# Designing a nanobody against a thioesterase domain-containing protein

An arginine on one of the target's helices is the most distinctive residue of this site, with much of the binder's CDR3 loop gathered around it. The target is a thioesterase domain-containing protein from Actinomycetota, and the binder is a nanobody of 115 residues. Every structure and binding effect described here comes from computational prediction rather than laboratory measurement.

Target sequence: MVESSTVDFGFSTEVKVRFAETDAQGIAHHAVYLVWFEVARIEYLARFRGGYPALQAEGIEALTLDANVSFRAPARFDDRLVISARCGDVRGARFRFDYRVERNGELIAEGWTGHACADASTLKPTRVPVWLVEAISEVEG

Starting nanobody: QVQLQESGGGLVQPGGSLRLSCAASGSVSRIVSMGWYRQPPGKQREWVATIYRKGKLDYADSVKGRFAISRDNAKNTVYLQMNDLKPEDTAVYYCNATMRSGSSWGQGTQVTVSS

A model of the two together, with the target as the first chain:
Amino acid sequence: MVESSTVDFGFSTEVKVRFAETDAQGIAHHAVYLVWFEVARIEYLARFRGGYPALQAEGIEALTLDANVSFRAPARFDDRLVISARCGDVRGARFRFDYRVERNGELIAEGWTGHACADASTLKPTRVPVWLVEAISEVEG
Amino acid sequence: QVQLQESGGGLVQPGGSLRLSCAASGSVSRIVSMGWYRQPPGKQREWVATIYRKGKLDYADSVKGRFAISRDNAKNTVYLQMNDLKPEDTAVYYCNATMRSGSSWGQGTQVTVSS
């Protein structure tokens, strides 16, 4: 029996590749994937008290610390892409998102972003709020 | 898919009360939580209250003590009882249902608190 060890995603959203996101050959610029990751992350978190605005209301900033993108196939103008996201490894102030970008089931790109919660006034690390940890746990199992 | 239908909005004087209703249909077994958001005129949509599948209730600080969220599981309906309404409660109120795969939104119901 071969068990899949790939990341299991429950959440996804769609983007459509815009003309401004492509080069002269209609191929999406590599940096745009980070924007697509952000779209999925914002929508993922928006399910929990509205997401980033709720953190902001508690005086918390969620900082992006690092990012990784692995490119598997080109995305082209007007493609409809499914961006899947999951949040794991919530530890103290830190959390991580993993992503897959697909077109009609074909893997286009995958990657991750690393984040930390910080006090908005001091920028020192602060714990991910319990309500957010619990909300993520409810959807990630 | 989950479909949501709000009702109960309207015009009310300061200090008055309204009860909003949100009926869920479709794949309701997938719902992890339901709640209410509101969008005041010219402002971003903000969270108001949530009720979780197991019954835990959660409220924004601005509405604690004045608003109460409740659920009738037999009708797949969530209610928001709004008491002691103030002009700053004026907003379009949206029902939301959260699932592992995403969320569903109602069309919104207008609440106007005005003398």
């Amino acid at each position: 029996m071969v068990e899949s060890s790939t990341v299991d995603f429950g959440f996804s959203t769609e983007v459509k590749v815009r003309f401004a996101e492509t080069d002269a050959q209609g191929i999406a610029h590599h940096a745009v994937y980070l924007v697509w990751f952000e779209v999925a992350r914002i929508e993922y978190l928006a399910r929990f008290r509205g997401g980033y605005p709720a953190l902001q209301a508690e005086g918390i900033e969620a900082l992006t610390l690092d990012a990784n993108v692995s490119f598997r196939a080109p995305a082209r103008f007007d493609d409809r892409l499914v961006i899947s996201a999951r949040c794991g490894d919530v530890r103290g102030a830190r959390f991580r998102f993993d992503y897959r970008v697909e077109r009609n089931g074909e893997l286009i790109a995958e990657g991750w972003t690393g984040h930390a919660c910080a006090d908005a006034s001091t920028l020192k690390p602060t714990r991910v709020p319990v309500w957010l940890v619990e909300a993520i746990s409810e959807v990630e199992g | 898919q989950v479909q949501l239908q709000e009702s109960g909005g309207g015009l009310v004087q300061p200090g008055g009360s309204l009860r909003l209703s949100c009926a869920a249909s479709g794949s309701v077994s997938r719902i992890v939580s339901m709640g209410w958001y509101r969008q005041p005129p010219g402002k971003q949509r903000e969270w108001v209250a949530t009720i979780y599948r197991k019954g835990k209730l959660d409220y924004a600080d601005s509405v604690k003590g004045r608003f109460a969220i409740s659920r009738d599981n037999a009708k797949n309906t969530v209610y928001l009882q709004m008491n002691d309404l103030k002009p700053e409660d004026t907003a379009v109120y949206y029902c939301n249902a959260t699932m592992r795969s995403g969320s569903s939104w109602g069309q919104g119901t207008q609440v106007t608190v005005s003398s």

Numbering runs sequentially along each chain and follows no antibody scheme. At the start, binder Thr98, Met99, Arg100 and Ser103 meet that arginine, target Arg47. Binder Tyr37, Trp47 and Asp58 surround target Arg49, while binder Lys56 and Val32 reach Glu134 and Glu138 on an acidic target helix. Each candidate changes the binder and is compared with the template, the best design so far.

## 1. S101R

The predicted affinity of the S101R candidate, set against the template, comes out far behind. Ser101 in CDR3 only grazes target Gly10, Phe11, Ser12 and Arg47, and with arginine there the binder cannot be placed reliably. A long, positive side chain may fit poorly so near Arg47. The change is dropped.

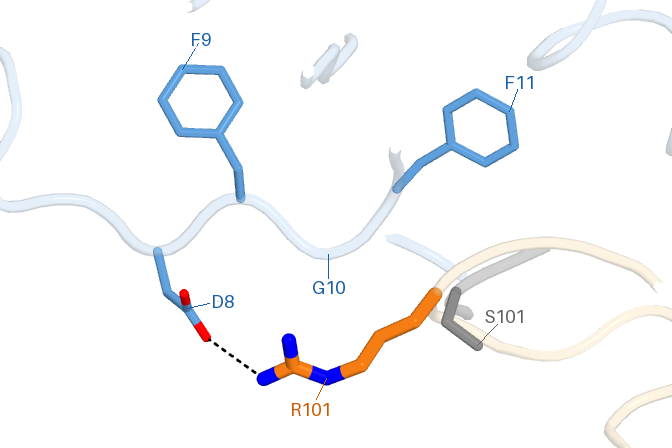
S101R near target Asp8, Phe9, Gly10 and Phe11, with the old side chain gray, the new one orange and target residues blue. Each close-up shows one of several predicted models, with close polar atoms joined by dashes; the discussion ignores those that don't recur across predictions.

## 2. K56Q

K56Q weakens predicted binding. Lys56 in CDR2 forms a salt bridge with target Glu134, whereas neutral glutamine finds no lasting partner. The bridge from binder Arg100 to target Asp8 also disappears. Positive charge appears useful opposite the acidic helix, and Lys56 stays.

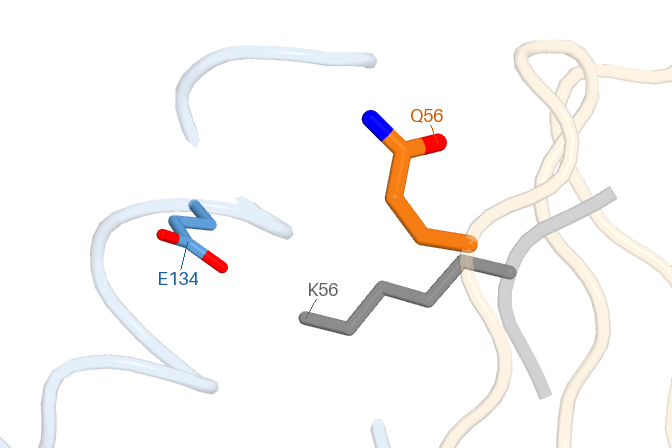
K56Q beside target Glu134.

## 3. D58F/S101V

With D58F/S101V introduced, computed affinity falls sharply, and no dependable complex emerges. Phenylalanine removes the charge that pairs Asp58 with target Arg49, while valine puts a branched, nonpolar group where Ser101 brushes the target. Either change could be responsible, and neither is kept.

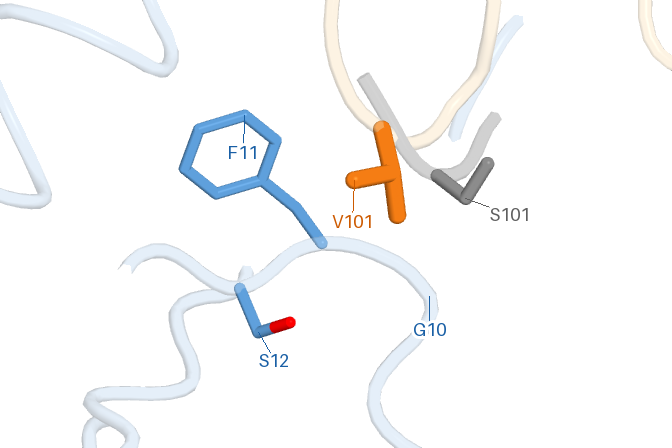
S101V beside target Gly10, Phe11 and Ser12.

## 4. R53K/D58E

Weighed against the template, the R53K/D58E candidate is predicted to bind better. Position 53 in CDR2 makes no steady contact as arginine or lysine. Glu58 preserves the salt bridge to target Arg49 with a side chain one carbon longer, and binder Tyr52 now rests against target Glu138. The extra reach may let the binder settle more comfortably, but neither change can be credited alone. Both enter the template.

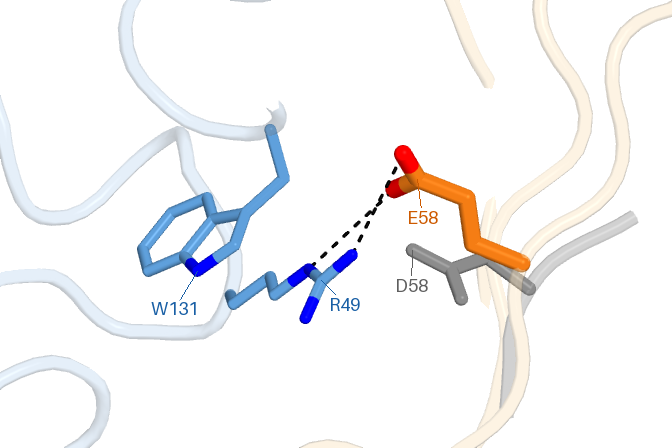
D58E beside target Arg49 and Trp131.

## 5. S101R/S103N

Under S101R/S103N, the interface is expected to become much weaker. Both serines lightly touch target Arg47 in the template, and the candidate has no convincing bound arrangement. This echoes S101R alone, so it says little about asparagine at 103. The template stands.

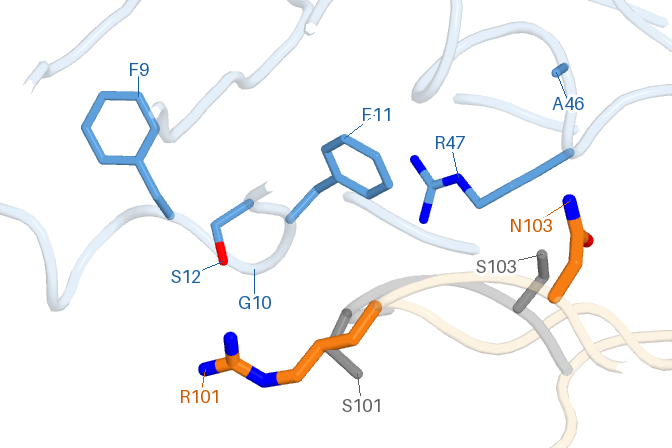
S101R/S103N near target Phe9 to Ser12, Ala46 and Arg47.

## 6. T98R

The T98R candidate's modelled affinity decreases steeply. Thr98 in CDR3 lies against target Arg47 and hydrogen-bonds to its backbone. With arginine substituted, the binder's position becomes uncertain, plausibly through crowding and repulsion between like charges. The change is discarded.

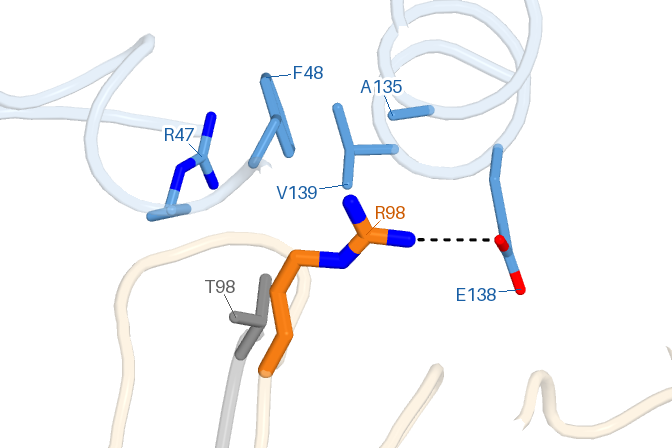
T98R among target Arg47, Phe48, Ala135, Glu138 and Val139.

## 7. G102Y

In predicted affinity, G102Y comes out well behind the template. Tyrosine skims target Phe11 and Arg47 just as this CDR3 glycine does, but binder Tyr52 loses its packing against target Glu138, and binder Arg100 against target Gly10. These losses elsewhere suggest a shift in how the binder sits. Glycine stays.

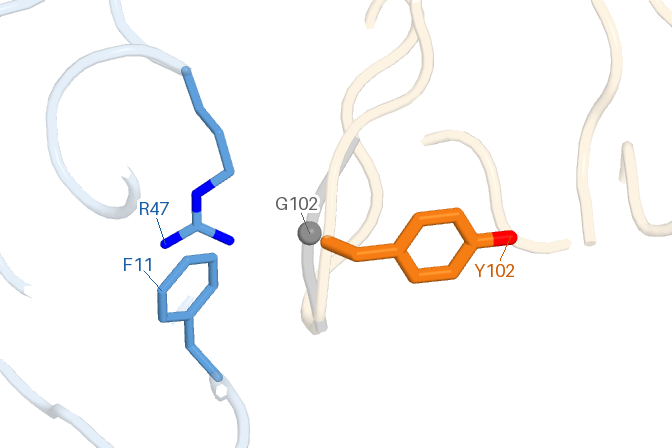
G102Y beside target Phe11 and Arg47.

## 8. K54H

K54H leaves predicted binding essentially unchanged. Lys54 in CDR2 scarcely reaches target Glu138, while histidine hydrogen-bonds to it. The new bond may only repay the cost of displacing water and giving up a positive charge near an acidic surface. The template keeps lysine.

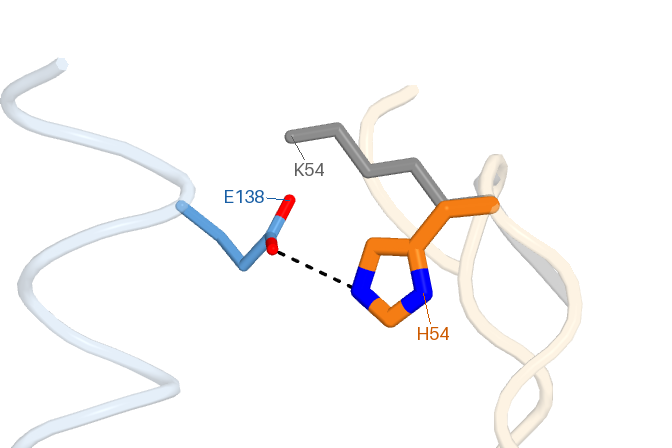
K54H beside target Glu138.

## 9. G102A

With G102A introduced, computed affinity drops a long way. Alanine keeps the glancing contacts with target Phe11 and Arg47, yet binder Tyr52 and Arg100 again lose their packing against target Glu138 and Gly10. Since a single methyl group is enough, the loop may need a backbone shape that glycine adopts most easily. The change is dropped.

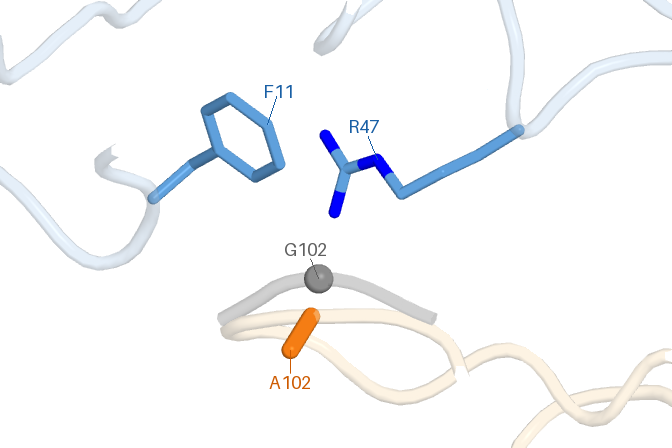
G102A beside target Phe11 and Arg47.

## 10. S103Q

The S103Q candidate's predicted binding is better than the template's. Ser103 in CDR3 only brushes target Arg47, whereas glutamine lies firmly against it. The longer side chain probably spans a gap that serine leaves open. Gln103 is carried forward.

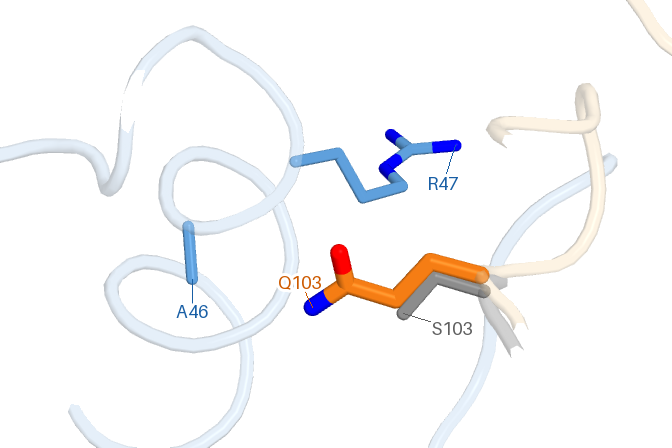
S103Q beside target Ala46 and Arg47.

## 11. Q103E

Under Q103E, the modelled interface becomes weaker. Glutamate rests against target Arg47 as glutamine does, but forms no salt bridge despite the opposite charges. The contacts do not explain the loss, though partly burying an unpaired charge could be costly. Gln103 stays.

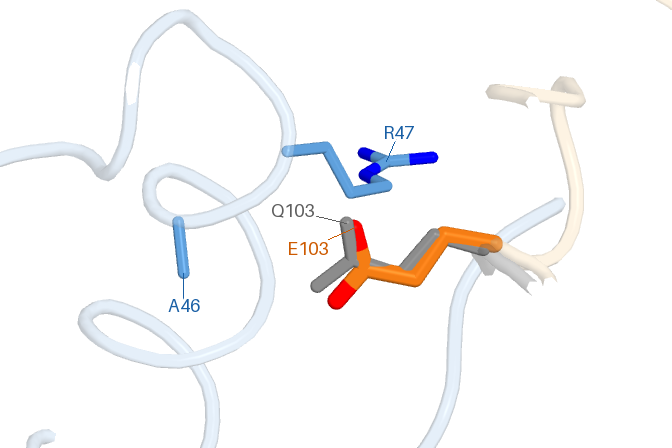
Q103E beside target Ala46 and Arg47.

## 12. R100H

The R100H candidate's predicted affinity decreases. Arg100 in CDR3 hydrogen-bonds to the backbone of target Asp8 and leans on Gly10. Histidine trades these contacts for packing against target Val139 and a hydrogen bond to its backbone, while the binder's main-chain bond to target Arg47 survives. The contacts alone do not show why this trade is unfavorable. Arginine is retained.

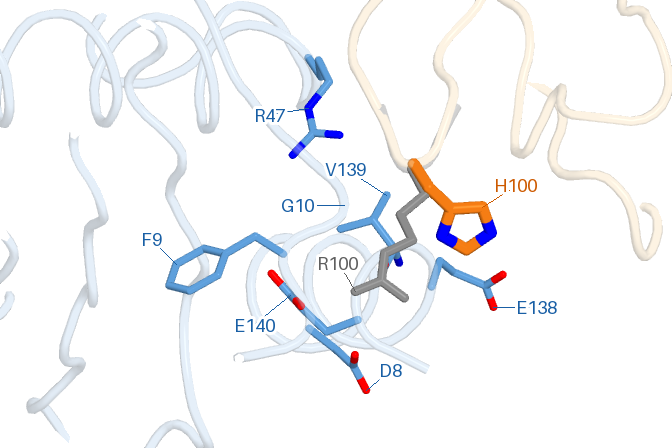
R100H among target Asp8, Gly10, Arg47 and Val139.

## 13. T98V

Set against the template, T98V comes out ahead in predicted affinity. Valine has nearly the shape of threonine, with a methyl replacing the hydroxyl. It gives up the hydrogen bond to the backbone of target Arg47 but still nestles against that residue. Together with T98R, this suggests a spot suited to a compact, nonpolar side chain. Val98 joins the template.

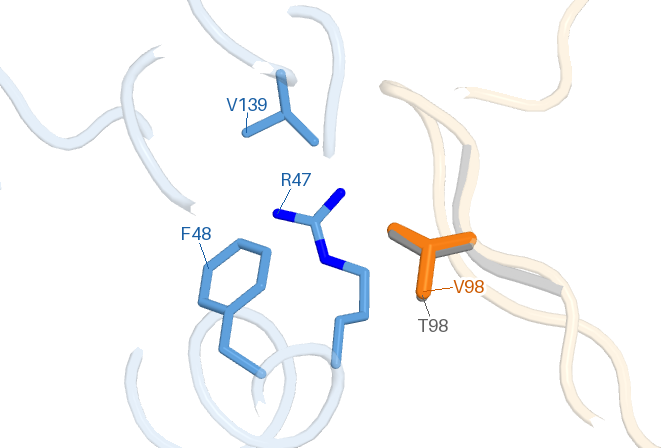
T98V beside target Arg47, Phe48 and Val139.

## 14. G102P

G102P greatly weakens computed binding. Proline loses glycine's faint contacts with target Phe11 and Arg47. Elsewhere, binder Val32 parts from target Val139, while binder Lys54 settles against target Glu138. Proline's ring restricts the backbone and probably reshapes the loop. The template is unchanged.

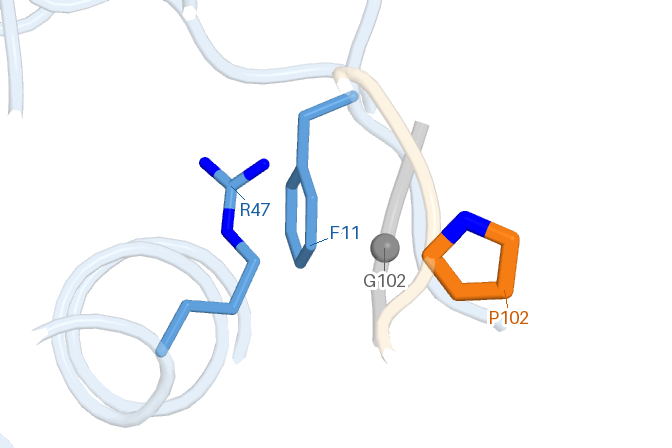
G102P beside target Phe11 and Arg47.

## 15. G102L

With G102L introduced, expected affinity falls. Leucine grazes target Phe11 and Arg47 much as glycine does, so the contacts offer no explanation. The penalties at this position do not track side-chain size, which points again toward a backbone preference. Gly102 remains.

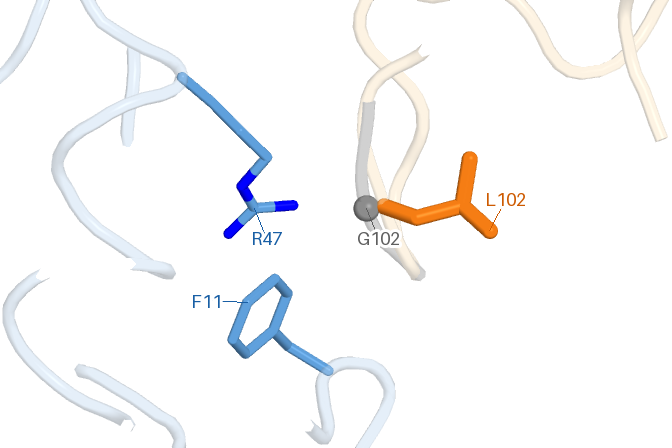
G102L beside target Phe11 and Arg47.

## 16. R100Y/Q103K

The R100Y/Q103K candidate is predicted to bind far worse than the template, with no trustworthy placement on the target. Tyrosine cannot reproduce the salt bridge that Arg100 makes to target Asp8 in this template, and lysine brings positive charge to where Gln103 meets target Arg47. Their effects cannot be separated, and both are dropped.

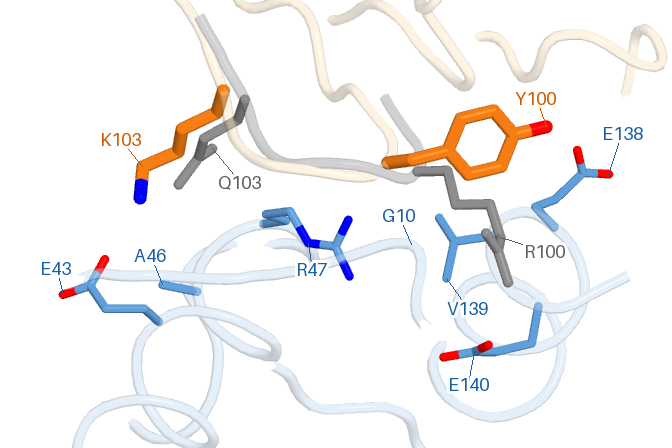
R100Y/Q103K among target Gly10, Glu43, Ala46, Arg47 and Glu138 to Glu140.

## 17. R100P

Under R100P, the predicted interface becomes neither clearly stronger nor weaker. Proline gives up arginine's contacts with target Asp8, Gly10 and Val139, keeping only the main-chain hydrogen bond to target Arg47. Binder Val32 also loses its packing against Val139. Proline may compensate by holding the loop in a suitable shape, which histidine would not do. Without a gain, the template keeps Arg100.

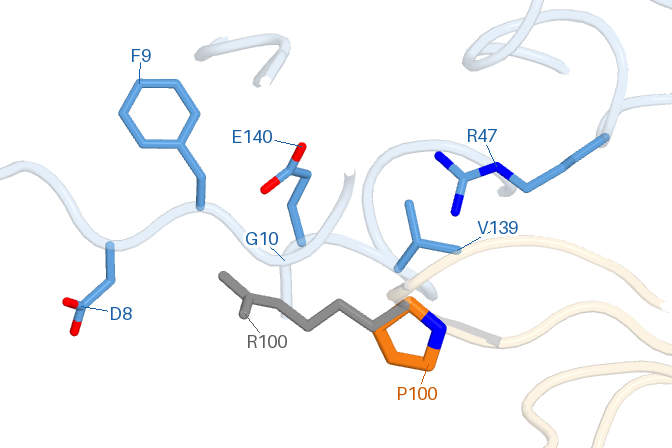
R100P among target Asp8, Gly10, Arg47 and Val139.

## 18. Y52T

The Y52T candidate's computed affinity is roughly maintained. Tyrosine and threonine both sit against target Glu138, so this CDR2 contact apparently does not need an aromatic ring. Tyr52 stays.

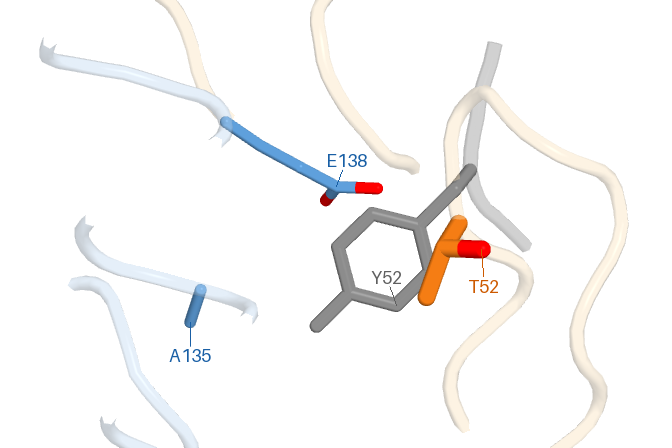
Y52T beside target Ala135 and Glu138.

## The resulting design

The best design carries R53K/D58E/T98V/S103Q. It is predicted to bind far better than the starting nanobody, and its interface is modelled with confidence.

Final sequence: QVQLQESGGGLVQPGGSLRLSCAASGSVSRIVSMGWYRQPPGKQREWVATIYKKGKLEYADSVKGRFAISRDNAKNTVYLQMNDLKPEDTAVYYCNAVMRSGQSWGQGTQVTVSS

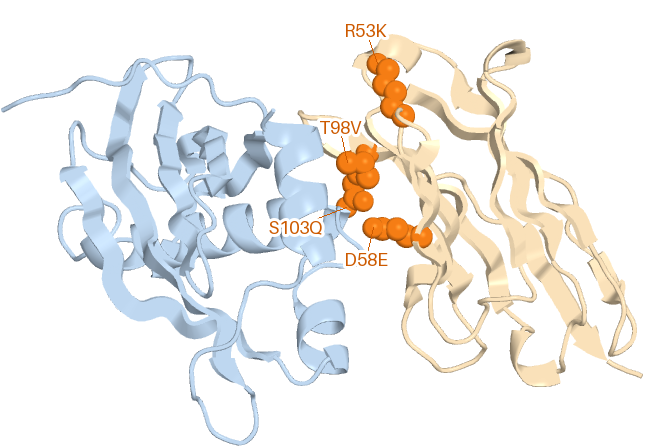
The whole final complex, with the target pale blue, the binder pale orange and side chains that differ from the start as orange spheres.

## What this target wants

The predictions favor a binder that holds both target arginines. Around target Arg47, they prefer neutral packing from a compact valine at binder position 98 and a glutamine at 103, alongside main-chain hydrogen bonds from 99 and 100. Target Arg49 is met by an acid at binder position 58, glutamate in the best design, and by framework Tyr37 and Trp47, which no candidate tests.

Along the acidic helix, the predictions favor binder Lys56 opposite target Glu134, while Val32, also untested, covers target Glu138 and Val139. There is some latitude: the binder tolerates threonine at 52, histidine at 54 and proline at 100.

The predictions argue against replacing Gly102, placing arginine at 98 or 101, or using glutamine at 56, histidine at 100 or glutamate at 103. D58F/S101V and R100Y/Q103K are disfavored as pairs. Overall, they favor keeping the CDR2 salt bridges and the small residues at 101 and 102, with uncharged side chains fitted closely against target Arg47.